Editing a minibinder against a Streptomyces anti-sigma factor antagonist

The starting design is a 94-residue minibinder that rests two of its helices on an anti-sigma factor antagonist from Streptomyces.

Target sequence: MSTYSDLRIDVREEPGRVTVADVSGPLDLHTAPFLHQQLTRTLERNPALILNLAGVSFCDSSGLNTLIRLHRRAQDAGGRLMLAAPPAHLSRMLVRTGLDTVLHRYASVGEAQAQRPAR

Starting binder: SPKEREEFLEFIHKVLKADVEELHNAAEVRGFPTAAEVFKELIEMIEKSKPKDVEKLIEELLEIVRKAIKKKPNNLLELMEERLEELLSKVRNN

Predicted starting complex, target first:
Amino acid sequence: MSTYSDLRIDVREEPGRVTVADVSGPLDLHTAPFLHQQLTRTLERNPALILNLAGVSFCDSSGLNTLIRLHRRAQDAGGRLMLAAPPAHLSRMLVRTGLDTVLHRYASVGEAQAQRPAR
Amino acid sequence: SPKEREEFLEFIHKVLKADVEELHNAAEVRGFPTAAEVFKELIEMIEKSKPKDVEKLIEELLEIVRKAIKKKPNNLLELMEERLEELLSKVRNN
């Protein structure tokens, strides 16, 4: 588990399973670089990553930029970034920008593990 | 106070850059190269500017975006216009 400001990241890596990262707290100008750094390291170990966003309290353009950059890095490494349980504000940002058509969203970690996209 | 105004304009300048970068990145991953080039131009202008000049900068960015919308409508460009108008209002009404 890694922390910076009020942002907390708990990475769960198990052999034979897709890695899950639980993220809680704000994604803003101050915390976004820390999220990027930690999850870039995680993607270097395993390019298939489920990002549990249920605990994200706030997300602005800096937070969304980080998610887009991680998506591209996972894709470039032959893997996949999966967004589980994005809160309502983040979901609205994704729809308004049309990123919901590109980024892979799931209602829960369990659905992401089964690869059943959110409706 | 002049110091509070300076700090406010520095904050607006950072928010402006983050907003344009978001829509630039969205245009790239969605495959809108014409819109992405417009956003890249805006980012370059922001990077060459000083926070004290952010009101005039936003006015210039709006002109570019509005011309781009007229030439080839795109809803990321329209969203950029909306965000620029909101930021300009905040700078003028501070």
């Amino acid at each position: 588990m890694s922390t910076y400001s009020d942002l907390r990241i708990d990475v769960r890596e198990e052999p034979g399973r897709v890695t899950v990262a639980d993220v809680s707290g704000p994604l803003d100008l101050h915390t976004a670089p820390f999220l990027h750094q930690q999850l870039t390291r995680t993607l270097e170990r395993n390019p298939a990553l489920i990002l549990n966003l249920a605990g994200v309290s706030f997300c602005d353009s800096s937070g969304l930029n980080t998610l887009i950059r991680l998506h591209r890095r996972a894709q470039d490494a032959g893997g996949r970034l999966m967004l589980a349980a994005p809160p309502a504000h983040l979901s609205r940002m994704l729809v308004r920008t049309g990123l919901d058509t590109v980024l892979h969203r799931y209602a829960s970690v369990g659905e992401a593990q089964a690869q059943r996209p959110a409706r | 106070s002049p110091k509070e105004r300076e700090e406010f304009l520095e904050f607006i300048h950072k928010v402006l850059k983050a907003d344009v970068e978001e829509l630039h990145n969205a245009a790239e991953v969605r495959g809108f190269p014409t819109a992405a080039e417009v956003f890249k131009e805006l980012i370059e202008m922001i990077e060459k500017s000083k926070p004290k000049d952010v009101e005039k900068l936003i006015e210039e960015l709006l002109e570019i975006v509005r011309k781009a919308i007229k030439k080839k409508p795109n809803n990321l460009l329209e969203l950029m216009e909306e965000r620029l108008e909101e930021l300009l209002s905040k700078v003028r009404n501070n």

Helix 1 supplies most of the interface. Its Asp19 and Glu22 hydrogen-bond to target Ser61, and its Asn25 to target Asn65. Further along, binder Ala26 and Val29 meet a hydrophobic patch formed by target Ile68, Leu99 and Val102, while binder Arg30 reaches target Thr97 and Gly98. Helix 4 sets Leu76, Leu79 and Glu82 beside target Arg96 and Thr97.

All structures and changes in binding here are computed predictions, with no measurement to confirm them. Each trial edits the running best, initially the starting design, and is compared with it.

1. What happens with D19S/R30G, two edits in helix 1? Prediction: the variant is far inferior by the score. Serine shortens the side chain that bonds to target Ser61, and glycine removes the one that lies along target Thr97 and Gly98. The variant has no reliable placement on the target, and this pair cannot show how much each edit matters.

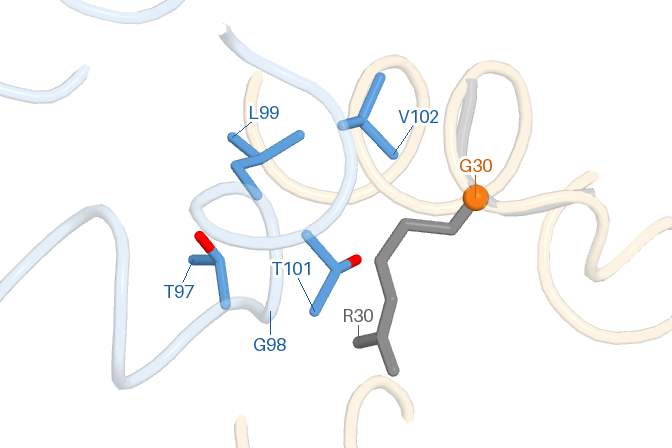
R30G laid onto the earlier pose, with the old side chain gray, the new one orange, and target Thr97, Gly98, Leu99, Thr101 and Val102 blue. Only one of the repeated predictions is pictured each time, with dashes for its possible hydrogen bonds; a bond that most other predictions lack is treated as absent in the text.

2. How does D19T fare alone? Prediction: by the score, it is far inferior to the starting design. No dependable pose emerges. Threonine can form hydrogen bonds, but it is neutral and branches near the backbone, so the link to target Ser61 may depend on aspartate's charge or geometry.

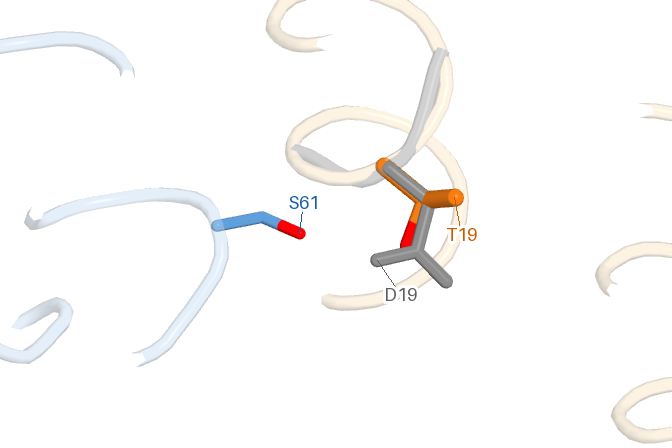
D19T laid onto the earlier pose, beside target Ser61.

3. What does N25S do on the contact face of helix 1? Prediction: it is superior by the score and becomes the running best. Like asparagine, serine hydrogen-bonds to target Asn65 and touches Ile68, so the contacts do not explain the gain. Perhaps the shorter side chain does the same job with less crowding.

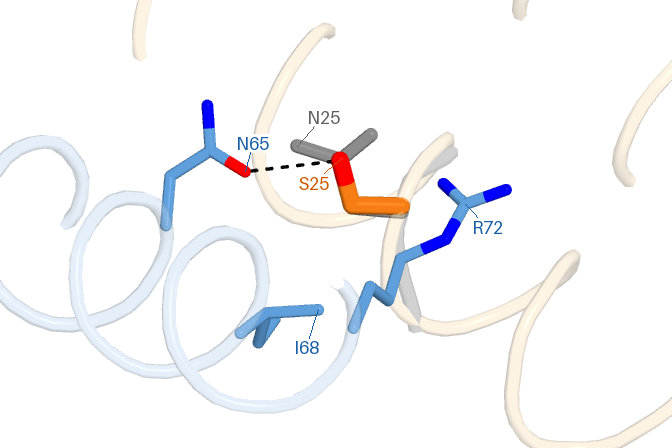
N25S with target Asn65, Ile68 and Arg72.

4. Does P2S, at the start of helix 1, make a difference? Prediction: the score is essentially unchanged, and Pro2 stays. Neither proline nor serine makes lasting contact with the target from here, which probably explains the indifference.

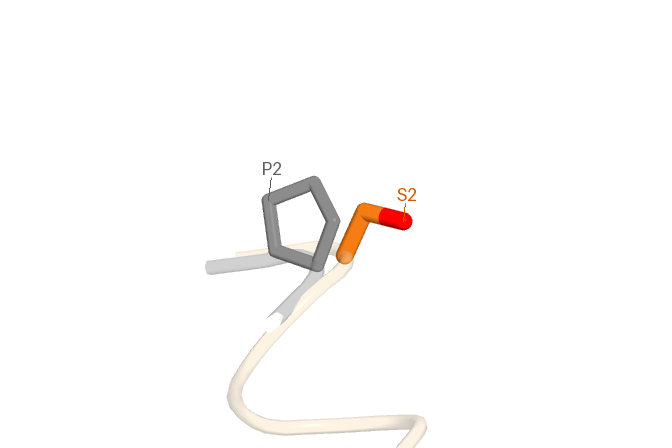
P2S, with no target residue near enough to draw.

5. What follows from E21N/E22T, which replaces two acids in helix 1? Prediction: this pair is superior by the score, and both edits join N25S in the running best. Binder position 21 only grazes target Asn65, before and after. Thr22 keeps the glutamate's packing against target Ser61 and Leu64, also rests against Asn65, and hydrogen-bonds to the Ser61 backbone. Binder Arg83 loses its bond to that serine. Threonine's hydroxyl and methyl plausibly suit this partly polar, partly greasy spot, though neither edit is tested alone.

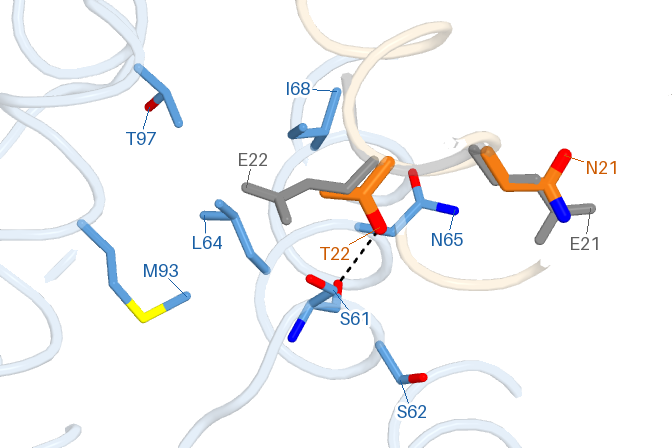
E22T and E21N with target residues including Ser61, Leu64 and Asn65.

6. How does the design respond to two tyrosines in helix 1, V29Y/R30Y? Prediction: the result is far inferior by the score. In the running best, Val29 nestles among target Ile68, Arg72 and Val102, and Arg30 bonds to the backbone of target Thr97. The variant cannot be placed with confidence. The rings may be too bulky, but either could be responsible.

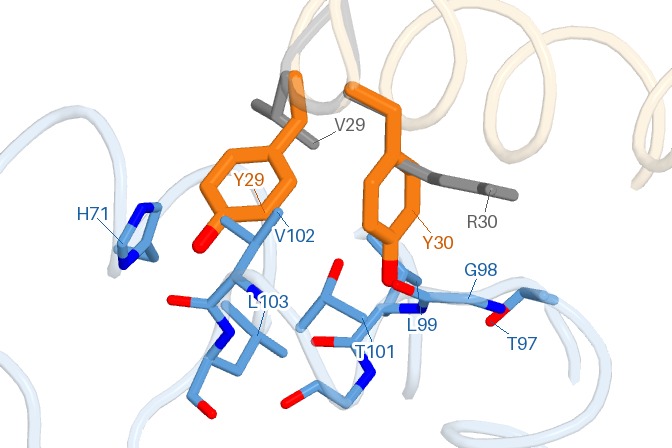
R30Y and V29Y laid onto the earlier pose, near target His71 and the stretch from Thr97 to Leu103.

7. What about a positive charge in helix 1, through N21R? Prediction: it is level with the running best, so Asn21 remains. Arginine merely brushes target Asn65, as asparagine and glutamate do, suggesting that this position contributes little.

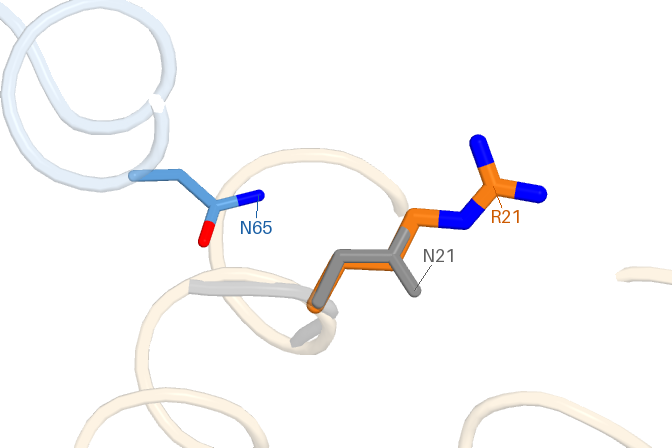
N21R beside target Asn65.

8. What does L79F bring to helix 4? Prediction: phenylalanine is inferior by the score, and leucine is kept. Both lie against target Arg96 and Thr97, so the contacts offer no clear cause. A flat, rigid ring may fit that surface less comfortably.

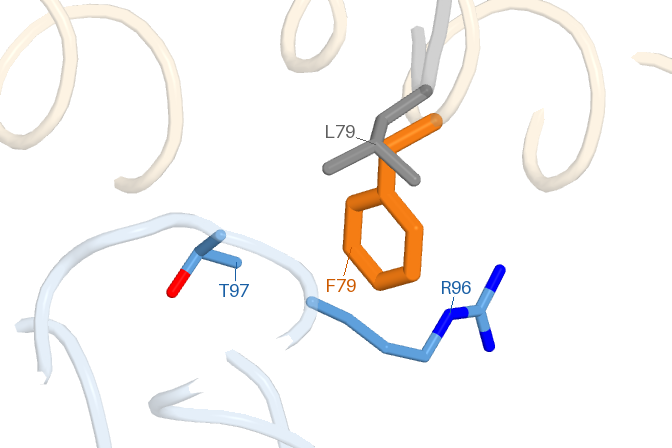
L79F with target Arg96 and Thr97.

9. How does T22S/L76G, one edit in each contacting helix, turn out? Prediction: by the score it is far inferior. Ser22 still touches target Ser61 and Asn65, but loses threonine's backbone hydrogen bond and its contact with target Leu64. Gly76 gives up leucine's contact with target Thr97 and may also loosen helix 4. Either loss, or both, could account for the drop.

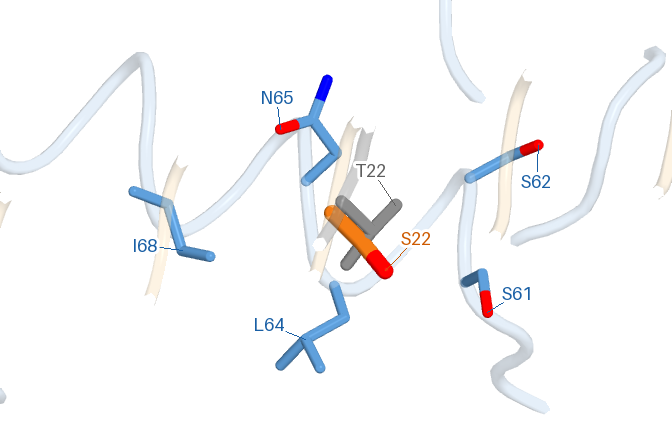
T22S with target Ser61, Ser62, Leu64, Asn65 and Ile68.

10. What is the effect of L79R in helix 4? Prediction: the score rates it inferior to the running best. Arginine still lies against target Arg96, but loses leucine's contact with Thr97 and brings two positive charges together. Repulsion is a likely cost, although the phenylalanine result suggests that shape matters too.

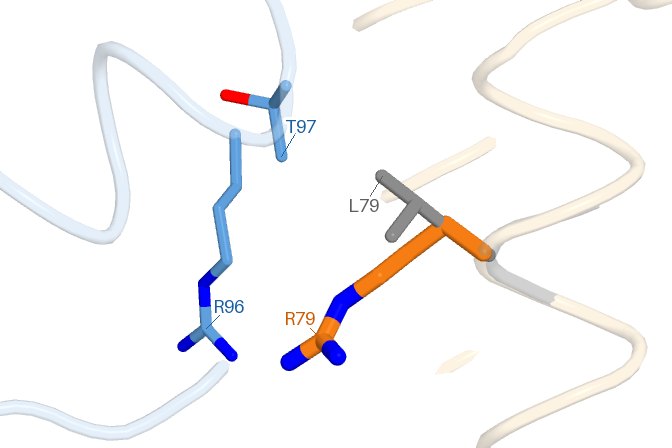
L79R beside target Arg96 and Thr97.

11. What happens when R30L makes this helix 1 position hydrophobic? Prediction: the two designs are comparable by the score, and Arg30 is retained. Leucine gives up the hydrogen bond and packing at target Thr97, keeps Gly98, and reaches Leu99 and Val102. The new hydrophobic contacts may offset what is lost.

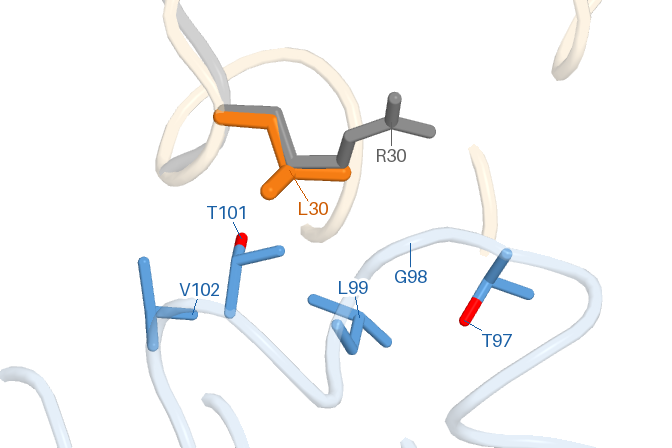
R30L with target Thr97, Gly98, Leu99, Thr101 and Val102.

12. And R30I/L76Y, spanning helices 1 and 4? Prediction: this combination is far inferior by the score. Ile30 touches target Gly98 and Leu99, with neither arginine's bond to Thr97 nor leucine's reach to Val102. Tyr76 stays against target Thr97 and gains a hydrogen bond to its backbone, while binder Asn75 loses one to the backbone of target Arg96. The edits cannot be separated, but a new hydrogen bond evidently need not mean better predicted binding.

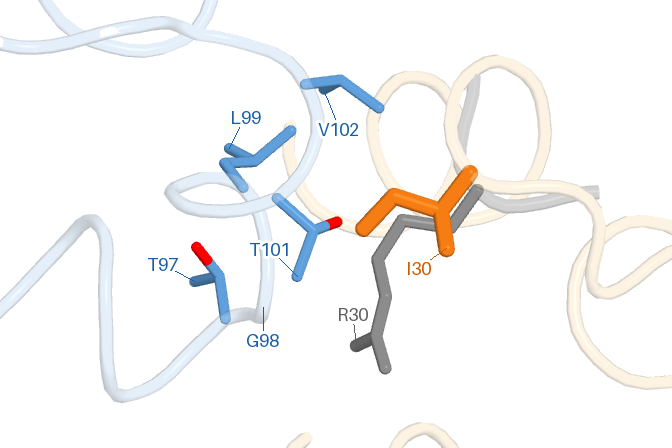
R30I among target Thr97, Gly98, Leu99, Thr101 and Val102.

13. Does V15L, earlier in helix 1, change anything? Prediction: the score hardly moves, and Val15 stays. Valine only skims Leu29 in a target loop, and leucine makes no persistent contact, so there seems to be little at stake.

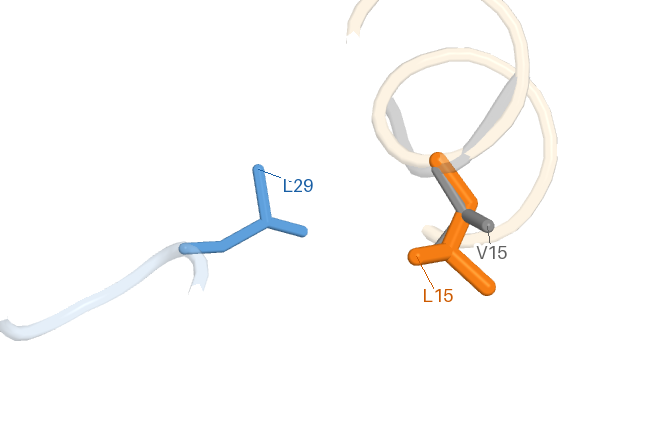
V15L near target Leu29.

14. What comes of L23R/A26L in helix 1? Prediction: the design is far inferior by the score. Arg23 loses leucine's faint touch on target Thr97, and Leu26 loses alanine's contact with target Leu99. The binder shifts, parting its Thr22 from target Leu64 and its Val29 from target Val102. Leucine may not fit in alanine's space, though the new charge could also contribute.

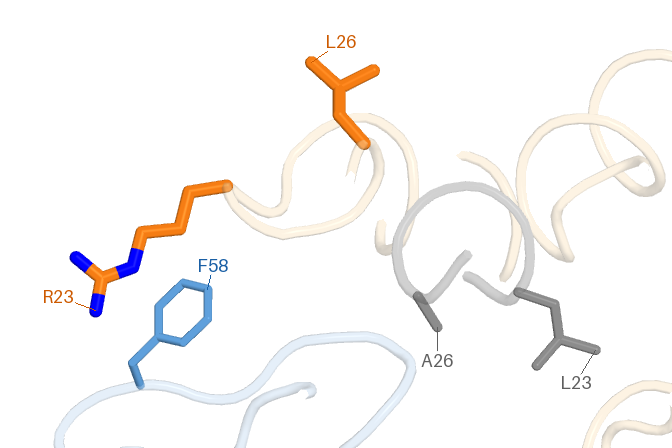
A26L and L23R with target Phe58, the old binder laid onto the new pose.

15. Where does D19N/L23V, also in helix 1, leave the design? Prediction: it ends up far inferior by the score. No trustworthy pose is found. Asparagine is close to aspartate in shape but neutral, which fits a need for negative charge near target Ser61. However, valine is a poorer helix former than leucine and may share the blame.

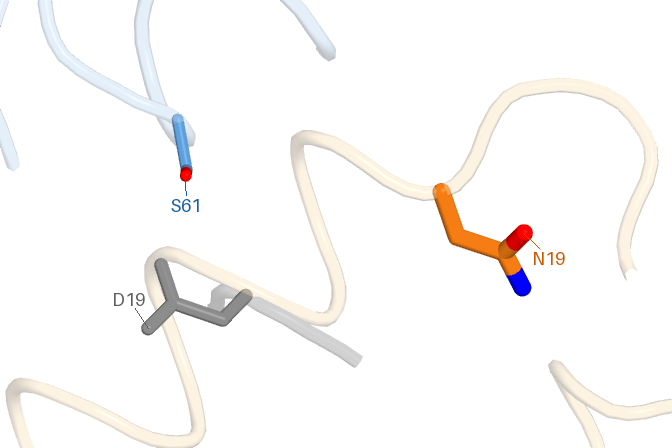
D19N laid onto the earlier pose, next to target Ser61.

16. What does A26G do on its own in helix 1? Prediction: glycine is far inferior to alanine by the score. Contact with target Leu99 disappears and the binder moves, with its Val29 leaving target Arg72 and Val102 and its Arg30 no longer resting against target Thr97. Alanine's methyl group probably helps seat the helix, and glycine's flexibility may add to the loss.

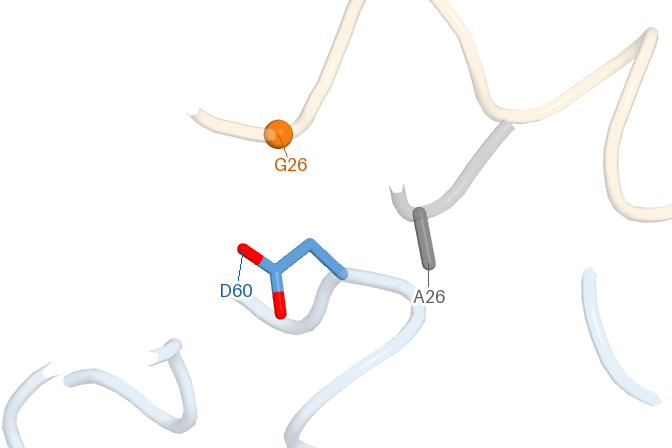
A26G with target Asp60, the old binder laid onto the new pose.

17. How does the helix 1 pair L23V/A26Y compare? Prediction: the score marks it as far inferior. The variant has no convincing pose from which to read contacts. Tyrosine may be too large for alanine's place against target Leu99, but the effect of Val23 is again not isolated.

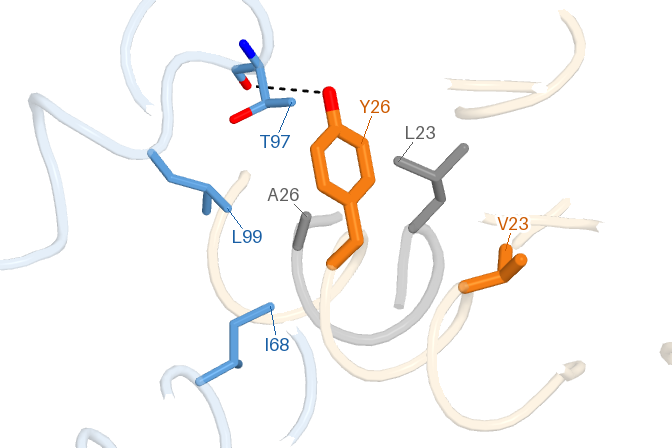
A26Y and L23V with target Ile68, Thr97 and Leu99.

18. What results from F11M in helix 1? Prediction: it is on a par with the running best, which keeps Phe11. Neither the ring nor the flexible methionine holds any stable contact with the target, consistent with a position outside the interface.

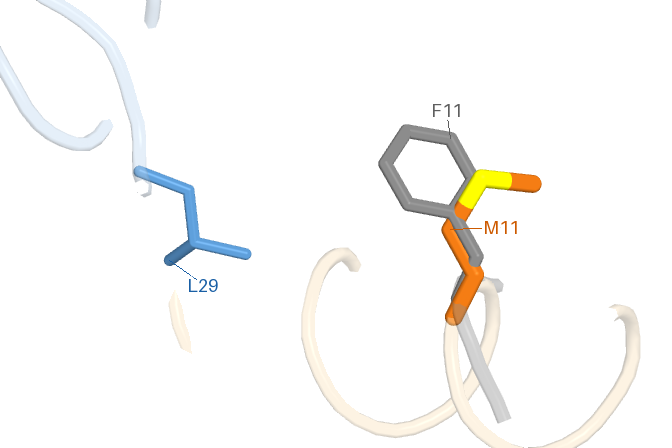
F11M with target Leu29.

The overall best design comes from trial 5 and carries E21N/E22T/N25S. It is far superior to the starting design by the score, and its interface is predicted with confidence.

Final binder: SPKEREEFLEFIHKVLKADVNTLHSAAEVRGFPTAAEVFKELIEMIEKSKPKDVEKLIEELLEIVRKAIKKKPNNLLELMEERLEELLSKVRNN

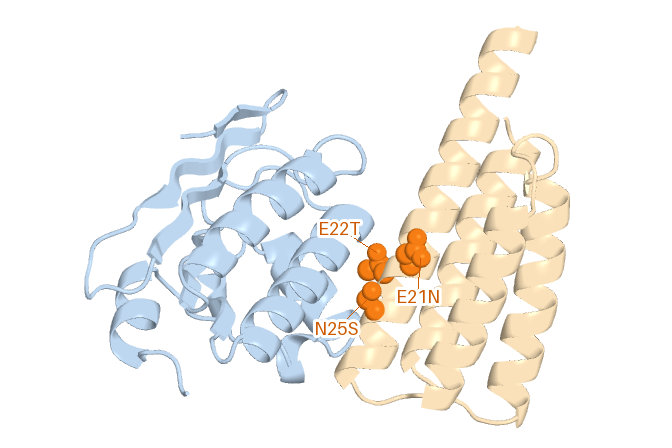
The whole final complex, with the target pale blue, the binder pale orange and the side chains that differ from the start as orange spheres.

Against target Ser61, Leu64 and Asn65, the predictions favor compact polar side chains on helix 1: Asp19, Thr22 and Ser25. Single edits support the aspartate and serine, while the case for threonine rests on paired edits and its contacts.

At the target's hydrophobic patch, they favor small nonpolar residues, with binder Ala26 against Leu99 and binder Val29 against Ile68 and Val102. Binder position 30 accepts either arginine, for a backbone hydrogen bond, or leucine, for hydrophobic packing. On helix 4, Leu76 and Leu79 are the best of the residues tried against target Arg96 and Thr97. Binder Glu28 and Glu82 form salt bridges with target Arg72 and Arg96, and binder Asn75 bonds to the Arg96 backbone, though no edit tests these three.

The predictions argue against threonine at binder position 19, glycine at 26, and phenylalanine or arginine at 79. Bulky residues at 26, 29 and 76, and glycine at 30 or 76, are also suspect, but appear only in paired edits. Single edits at the peripheral positions 2, 11, 15 and 21 leave predicted binding about the same.